# A nanobody against UPF0102 protein AUR04nite_35040

An arginine on a helix offers a positive charge beside a largely hydrophobic stretch of strand. This is the site on our target, UPF0102 protein AUR04nite_35040 from Micrococcaceae.

Target sequence: MSKTEQQLLGDRGEQAATDFLRQRGYTILDRNWRCKSGELDLIVQDAVGRYIGVEVKTRSSKRYGTGFEAVNSAKYRRLQRLMILWGKSHQTYIAQVRIDVVEVYVLVQGGIVIEHLEDVRS

Starting nanobody: QVQLVESGGGSVQAGGSLRLSCAASGNVSSIKTMGWFRQGPGKEREGVASIDLDAGITYYTDSVKGRFTISQDNAKNTIYLQMNSLKPEDTAMYFCAGVNGYVINFSDVSIIKYWGRGTQVTVSS

A model of the two together, with the target as the first chain:
Amino acid sequence: MSKTEQQLLGDRGEQAATDFLRQRGYTILDRNWRCKSGELDLIVQDAVGRYIGVEVKTRSSKRYGTGFEAVNSAKYRRLQRLMILWGKSHQTYIAQVRIDVVEVYVLVQGGIVIEHLEDVRS
Amino acid sequence: QVQLVESGGGSVQAGGSLRLSCAASGNVSSIKTMGWFRQGPGKEREGVASIDLDAGITYYTDSVKGRFTISQDNAKNTIYLQMNSLKPEDTAMYFCAGVNGYVINFSDVSIIKYWGRGTQVTVSS
Repeated sequence: MSKTEQQLLGDRGEQAATDFLRQRGYTILDRNWRCKSGELDLIVQDAVGRYIGVEVKTRSSKRYGTGFEAVNSAKYRRLQRLMILWGKSHQTYIAQVRIDVVEVYVLVQGGIVIEHLEDVRS
Repeated sequence: QVQLVESGGGSVQAGGSLRLSCAASGNVSSIKTMGWFRQGPGKEREGVASIDLDAGITYYTDSVKGRFTISQDNAKNTIYLQMNSLKPEDTAMYFCAGVNGYVINFSDVSIIKYWGRGTQVTVSS
């Protein structure tokens, strides 16, 4: 089955987020992890070994960014639970969950703008 | 408030060199990418080069690769554009530009948050 334009845009955004994080020294541990309770876009580890869940948001224009309240309290708590579940399924203890947001803007001429919001909280 | 101030423009013969500077002041911690656009006579403003201020990753438009070098001095909140092997087609007003995000392809003027006033570069044949 062929992908829609929206799916292709999301795939580009996720790949750009992955490449961006790698260039900044993060190790990509998992992508698009799913379980009965939901899904995680990216799970990464920073240089000091911290586990971070990353929510990736893809947009076609910078002008309409979401700002600093990208994850409400309910979504934040769900992401925390998913990170714990991911740890259990991979025999990994996550002492403290950190959630980041990466917003990816894919511009009309193919340029990409990334905003990285570290350690967002409800 | 962020202010960008360019300097280093001028006239030079083809094959010569110039070094542009752009100093940022104000709330500079919000800026993640800085770079240069240029606008030649009768042309639209185009991206030239950019630098990711945190990682040092650079981008160059094809027509300047190998001839121009962008660099930064974070202690002075300043970027530089070393322009070597200048050609008459490099003649333009050069504008410093700043973005609060990280930019992969520095070509779309609509993403630019802060603009300098520009500095003229004229390359005679």

Numbering is sequential along each chain, not by antibody convention. All structures and outcomes here are computed predictions rather than measurements.

Initially, the binder's CDR2 loop meets target helix residues Gln23 and Arg24, while CDR3 forms backbone hydrogen bonds with target strand residues Ile112 and Ile114. Each mutant is compared with the parent sequence, the best design so far, and only improvements carry forward. Swaps always refer to binder residues.

## CDR3 and the neighboring CDR2

Q: Val99 has no steady target contact, while Ile104 rests against target Ile112 and hydrogen-bonds to its backbone. Does the Val99Pro, Ile104Arg mutant hold on more tightly?

A: Seemingly not; its predicted grip loosens greatly, and no reliable pose emerges. Proline may distort CDR3, but this mutant cannot separate the swaps.

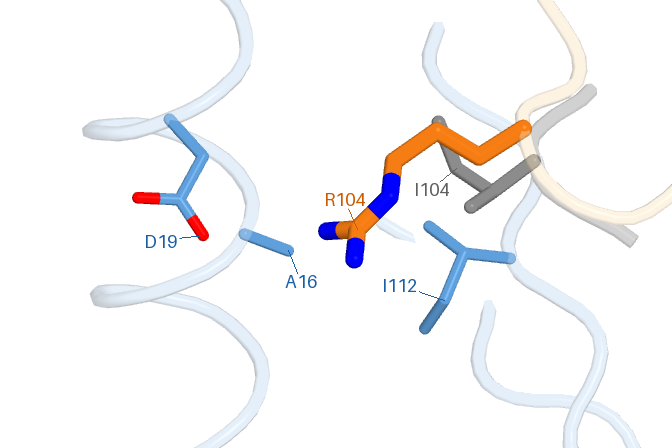
Ile104Arg, with the old side chain gray, the new one orange, and target Ala16, Asp19 and Ile112 blue. Dashes in these pictures mark polar contacts in a single prediction; a bond that most other predictions lack is treated as absent in the text.

Q: Asn105 grazes target Ile112. How does Asn105Pro affect binding?

A: Predicted binding increases, and the swap joins the parent sequence. Pro105 brushes target Gly111, while binder Ile111 gains contact with target Tyr64. Proline may steady a useful loop shape.

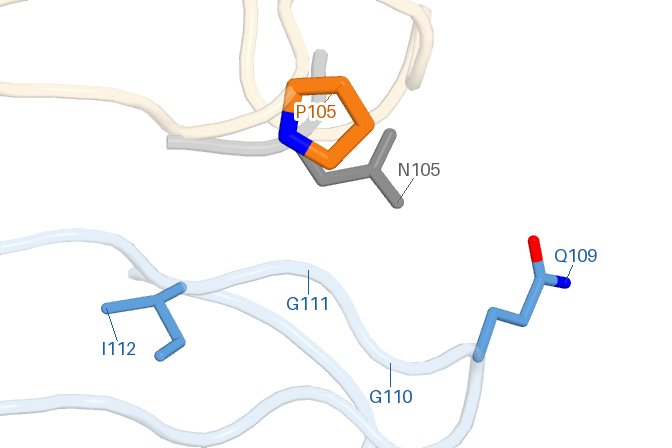
Asn105Pro with target Gln109, Gly110, Gly111 and Ile112.

Q: Ile57 leans on target Gln23, and Val103 on target Val113. Should Ile57Arg with Val103Tyr be avoided?

A: Yes, predicted binding drops sharply, and the binder cannot be placed with confidence. Either larger side chain might crowd the interface.

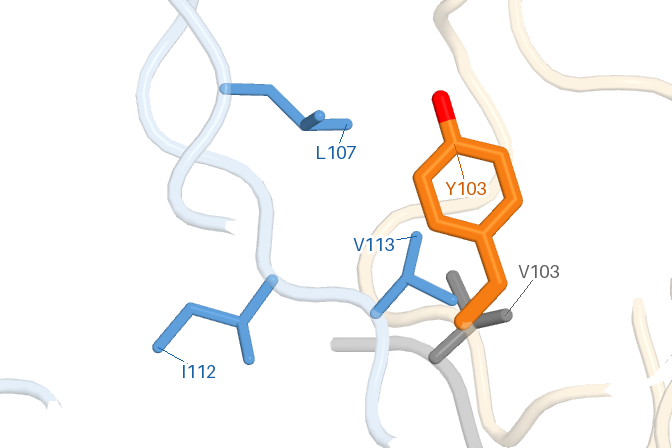
Val103Tyr with target Leu107, Ile112 and Val113.

Q: Asp54, in CDR2, makes no consistent target contact. Does Asp54Ser tighten the hold?

A: Seemingly not; the modelled grip stays similar. Serine finds no steady partner either, which may explain the tolerance.

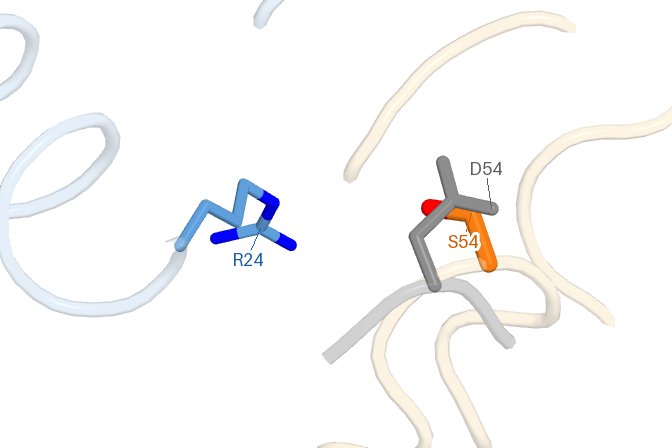
Asp54Ser with target Arg24.

## CDR3 along the target strand

Q: Asn100 and Gly101 both skim target Tyr64 and Glu115, and the glycine also grazes target Val113 and Ile114. What is the effect of Asn100Tyr with Gly101Asp?

A: Predicted binding decreases. Tyr100 has no stable contact, and Asp101 meets target Val113 while binder Ile111 loses it. The aspartate sits near target Glu115, so charge repulsion may contribute, though neither swap is isolated.

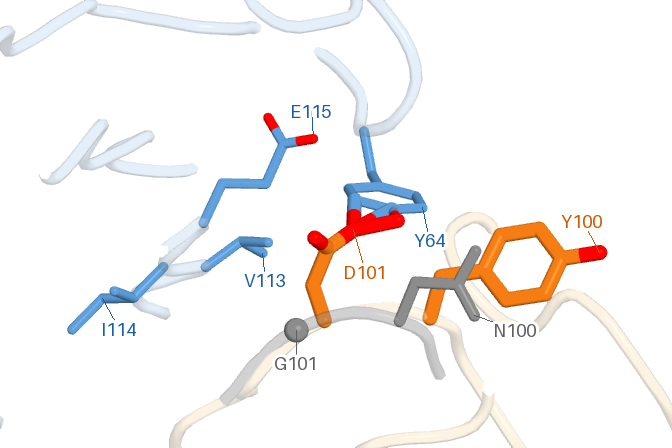
Asn100Tyr and Gly101Asp with target Tyr64, Val113, Ile114 and Glu115.

Q: Tyr102 lies against target Phe20 and Ile114, bonding to the latter's backbone. Should Tyr102Met be avoided?

A: Yes, computed binding drops. Methionine keeps the backbone bond and the Phe20 contact but loses the packing against Ile114. A broad ring probably spans these hydrophobic target residues better.

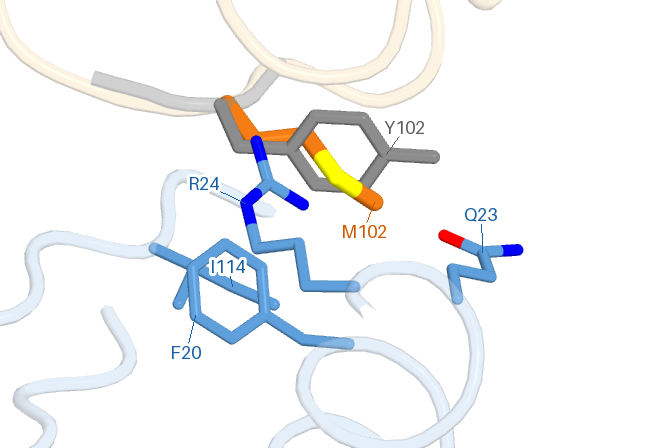
Tyr102Met with target Phe20, Gln23, Arg24 and Ile114.

Q: Tyr102 spans target Phe20 and Ile114, while Pro105 brushes target Gly111. Does the Tyr102Ile, Pro105Tyr mutant grip more firmly?

A: Seemingly not; its predicted hold is far weaker, with no dependable pose. Losing the ring at 102, the rigidity at 105, or both could be responsible.

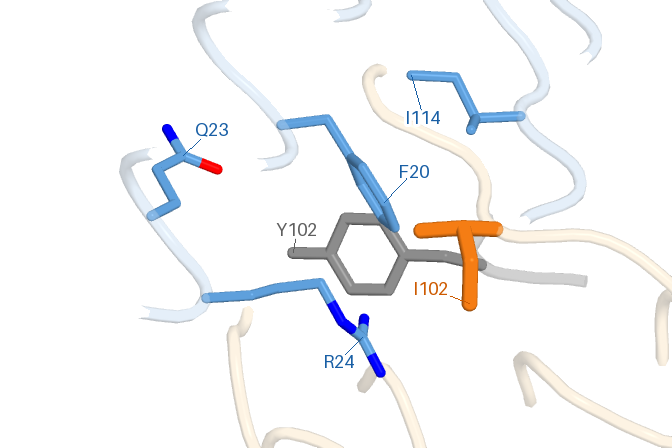
Tyr102Ile with target Phe20, Gln23, Arg24 and Ile114.

Q: Ile104 pairs its backbone with that of target Ile112. How does Ile104Arg alone affect binding?

A: Predicted binding is essentially unchanged. The hydrogen bond survives, presumably because it needs no particular side chain. This points to Val99Pro, or the combination, behind the earlier loss, although the parent sequence has since changed.

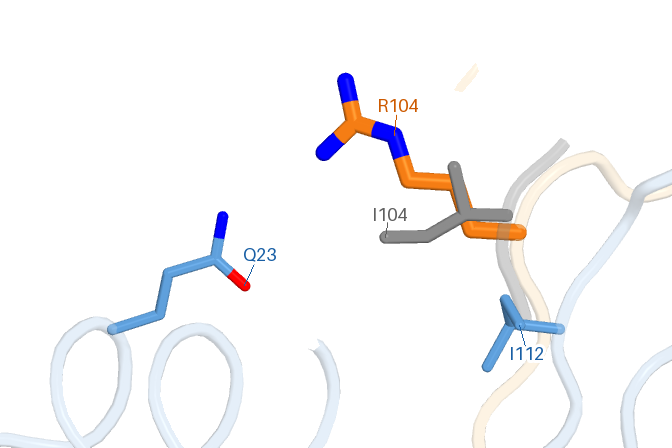
Ile104Arg with target Gln23 and Ile112.

Q: Binder Ile111 nestles among target Tyr64, Leu107 and Val113. Should Ile111Leu be avoided?

A: Yes, expected binding falls. Leucine touches the same residues, so the contacts do not explain the loss.

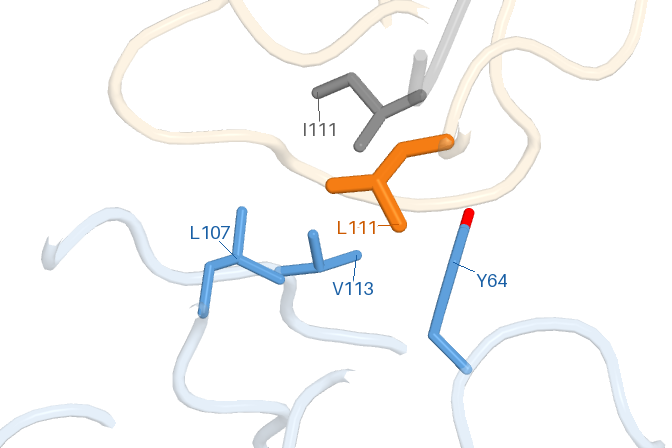
Ile111Leu with target Tyr64, Leu107 and Val113.

Q: Ile104 bonds to target Ile112, and binder Ile111 occupies that Tyr64, Leu107 and Val113 patch. Does Ile104Leu with Ile111Phe hold more tightly?

A: Seemingly not; the predicted grip loosens. The backbone bond persists, and Phe111 even adds target Ile112 to its partners. Isoleucine's shape may suit this patch better than leucine's or phenylalanine's, though Ile104Leu could contribute.

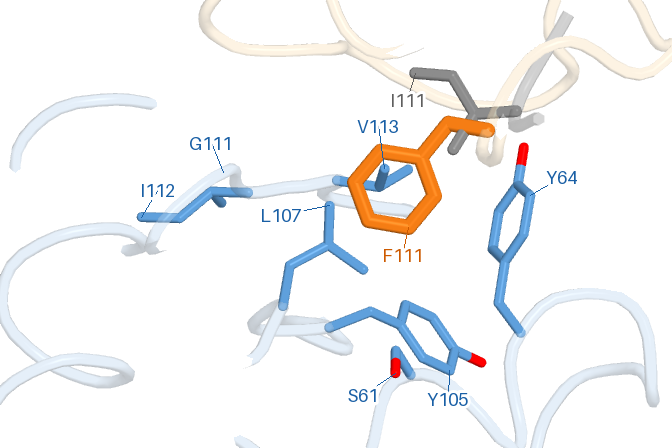
Ile111Phe with target residues including Tyr64, Leu107, Ile112 and Val113.

## The target helix and the strand beside it

Q: Ile57 rests on target Gln23. What does Ile57Thr do to binding?

A: Predicted binding decreases. Threonine loses the steady contact, probably being too small and polar to cover glutamine's hydrocarbon stem.

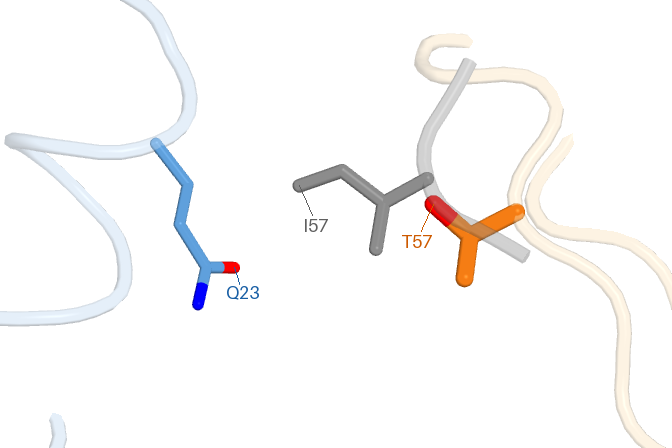
Ile57Thr with target Gln23.

Q: Gly101 lightly touches target Tyr64, Val113, Ile114 and Glu115. Should Gly101His be avoided?

A: Not necessarily; it is predicted to be neutral. Histidine hydrogen-bonds to target Tyr64 and presses against it, Val113 and Glu115. However, binder Ile111 loses target Val113, so gains and losses may cancel.

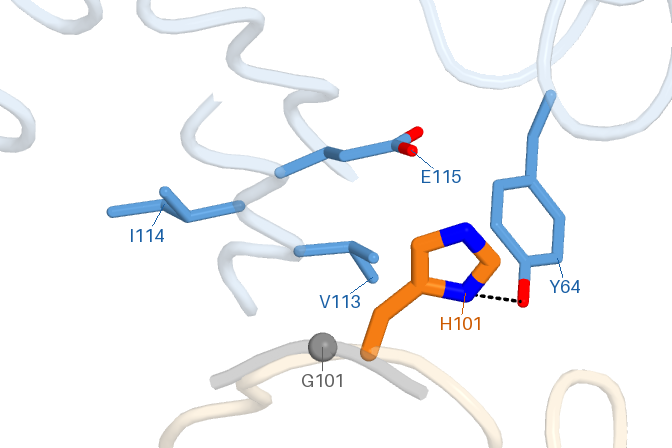
Gly101His with target Tyr64, Val113, Ile114 and Glu115.

Q: Asp52 forms a salt bridge with target Arg24, and Ala55 lies against that arginine. Does the Asp52Glu, Ala55Val mutant hold on more tightly?

A: Seemingly yes; predicted binding improves, and both swaps enter the parent sequence. Both contacts persist, and binder Tyr102 now also meets target Arg24. A longer acid and a larger hydrophobic group may enclose the arginine better, but neither earns separate credit.

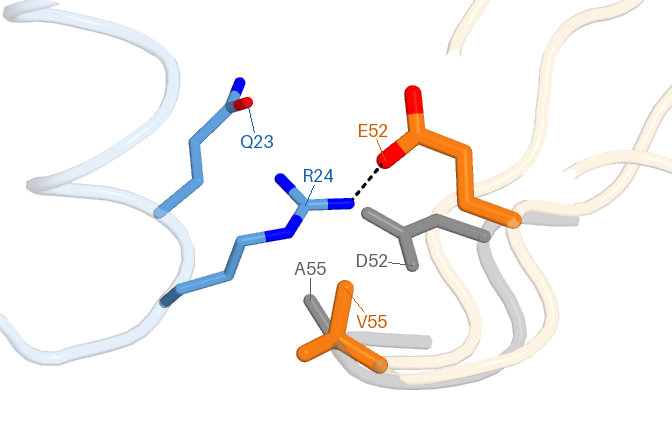
Asp52Glu and Ala55Val with target Gln23 and Arg24.

Q: Phe106, in CDR3, has no lasting target contact. How does Phe106Met affect binding?

A: Computed binding is about unchanged. Methionine also makes no steady contact, which probably explains why.

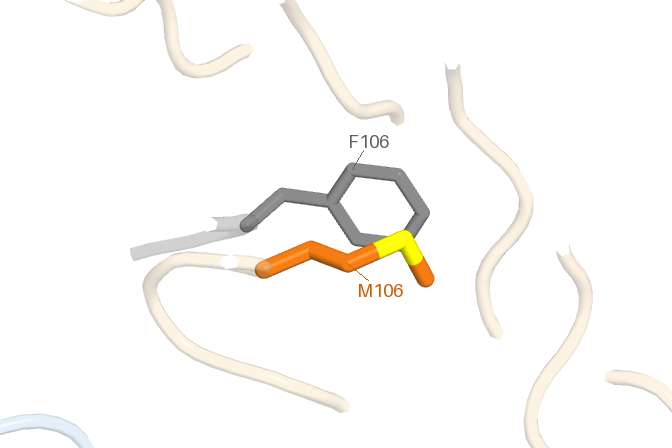
Phe106Met, with no target residue near enough to draw.

Q: Gly101 still grazes target Tyr64, Val113, Ile114 and Glu115, while Phe106 lacks a partner. Should Gly101Ala with Phe106Met be avoided?

A: No, it boosts predicted binding, and both swaps carry forward. Since Phe106Met alone is neutral, alanine likely drives the gain. Its contacts match glycine's and offer no explanation, but it may restrain the loop without adding charge or much bulk.

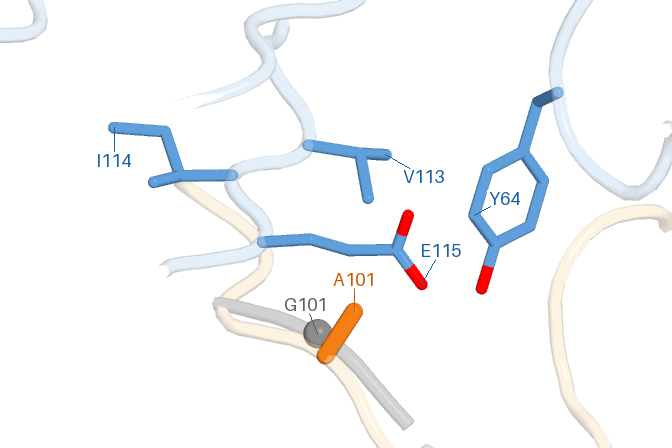
Gly101Ala with target Tyr64, Val113, Ile114 and Glu115.

Q: In this parent sequence, Asp54 forms a salt bridge with target Arg24, and Asn100 has no steady contact. Does Asp54Glu with Asn100Asp tighten the grip?

A: Seemingly not; the predicted grip loosens greatly. Glu54 keeps the bridge, Asp100 has no partner, and binder Ile111 gains target Leu107, so the contacts leave the loss unexplained.

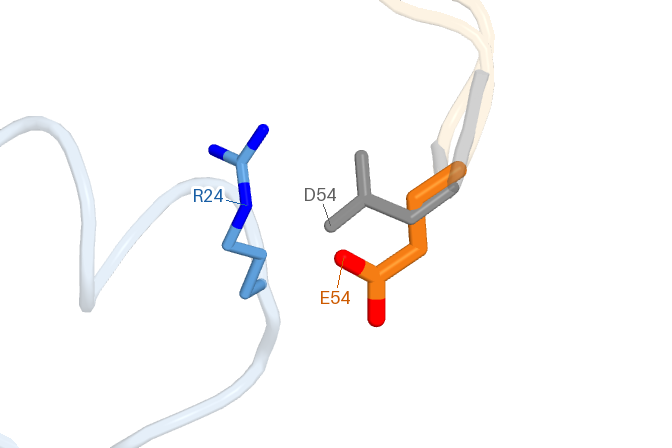
Asp54Glu with target Arg24.

## The whole interface

The best design carries Asp52Glu, Ala55Val, Gly101Ala, Asn105Pro and Phe106Met. It is predicted to bind far better than the start, with a confidently modelled interface.

Final nanobody: QVQLVESGGGSVQAGGSLRLSCAASGNVSSIKTMGWFRQGPGKEREGVASIELDVGITYYTDSVKGRFTISQDNAKNTIYLQMNSLKPEDTAMYFCAGVNAYVIPMSDVSIIKYWGRGTQVTVSS

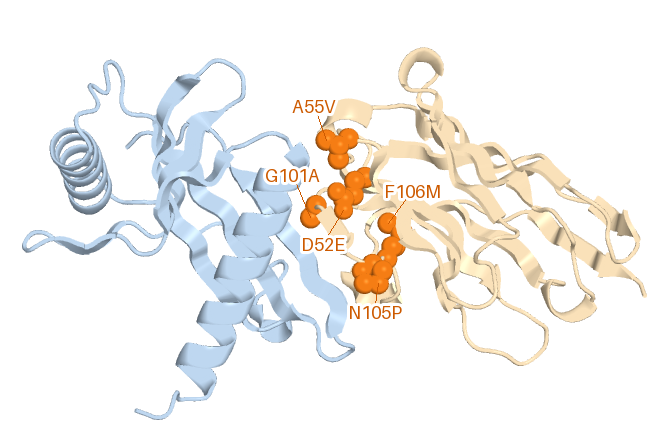
The final complex, with the target pale blue, the binder pale orange, and side chains differing from the start as orange spheres.

At the helix, the predictions favor surrounding target Arg24 with the binder's acidic Glu52 and Asp54 and hydrophobic Val55, while binder Ile57 covers target Gln23. The binder's aromatic Tyr102 links helix and strand, touching target Phe20, Arg24 and Ile114.

Along the strand, they favor backbone hydrogen bonds from binder positions 102 and 104, with some side-chain freedom at 104. Compact hydrophobic residues complete the interface: binder Val103 against target Val113, and binder Ile111 against target Tyr64. Alanine at binder position 101 and proline at 105 appear to help, perhaps by shaping CDR3.

The predictions argue against the binder swaps Ile57Thr, Tyr102Met and even the conservative Ile111Leu. Less certainly, since these appear only in paired swaps, they discourage proline at 99, replacing Asn100, lengthening Asp54, bulk at 103 or 111, and an acid at 101 near target Glu115.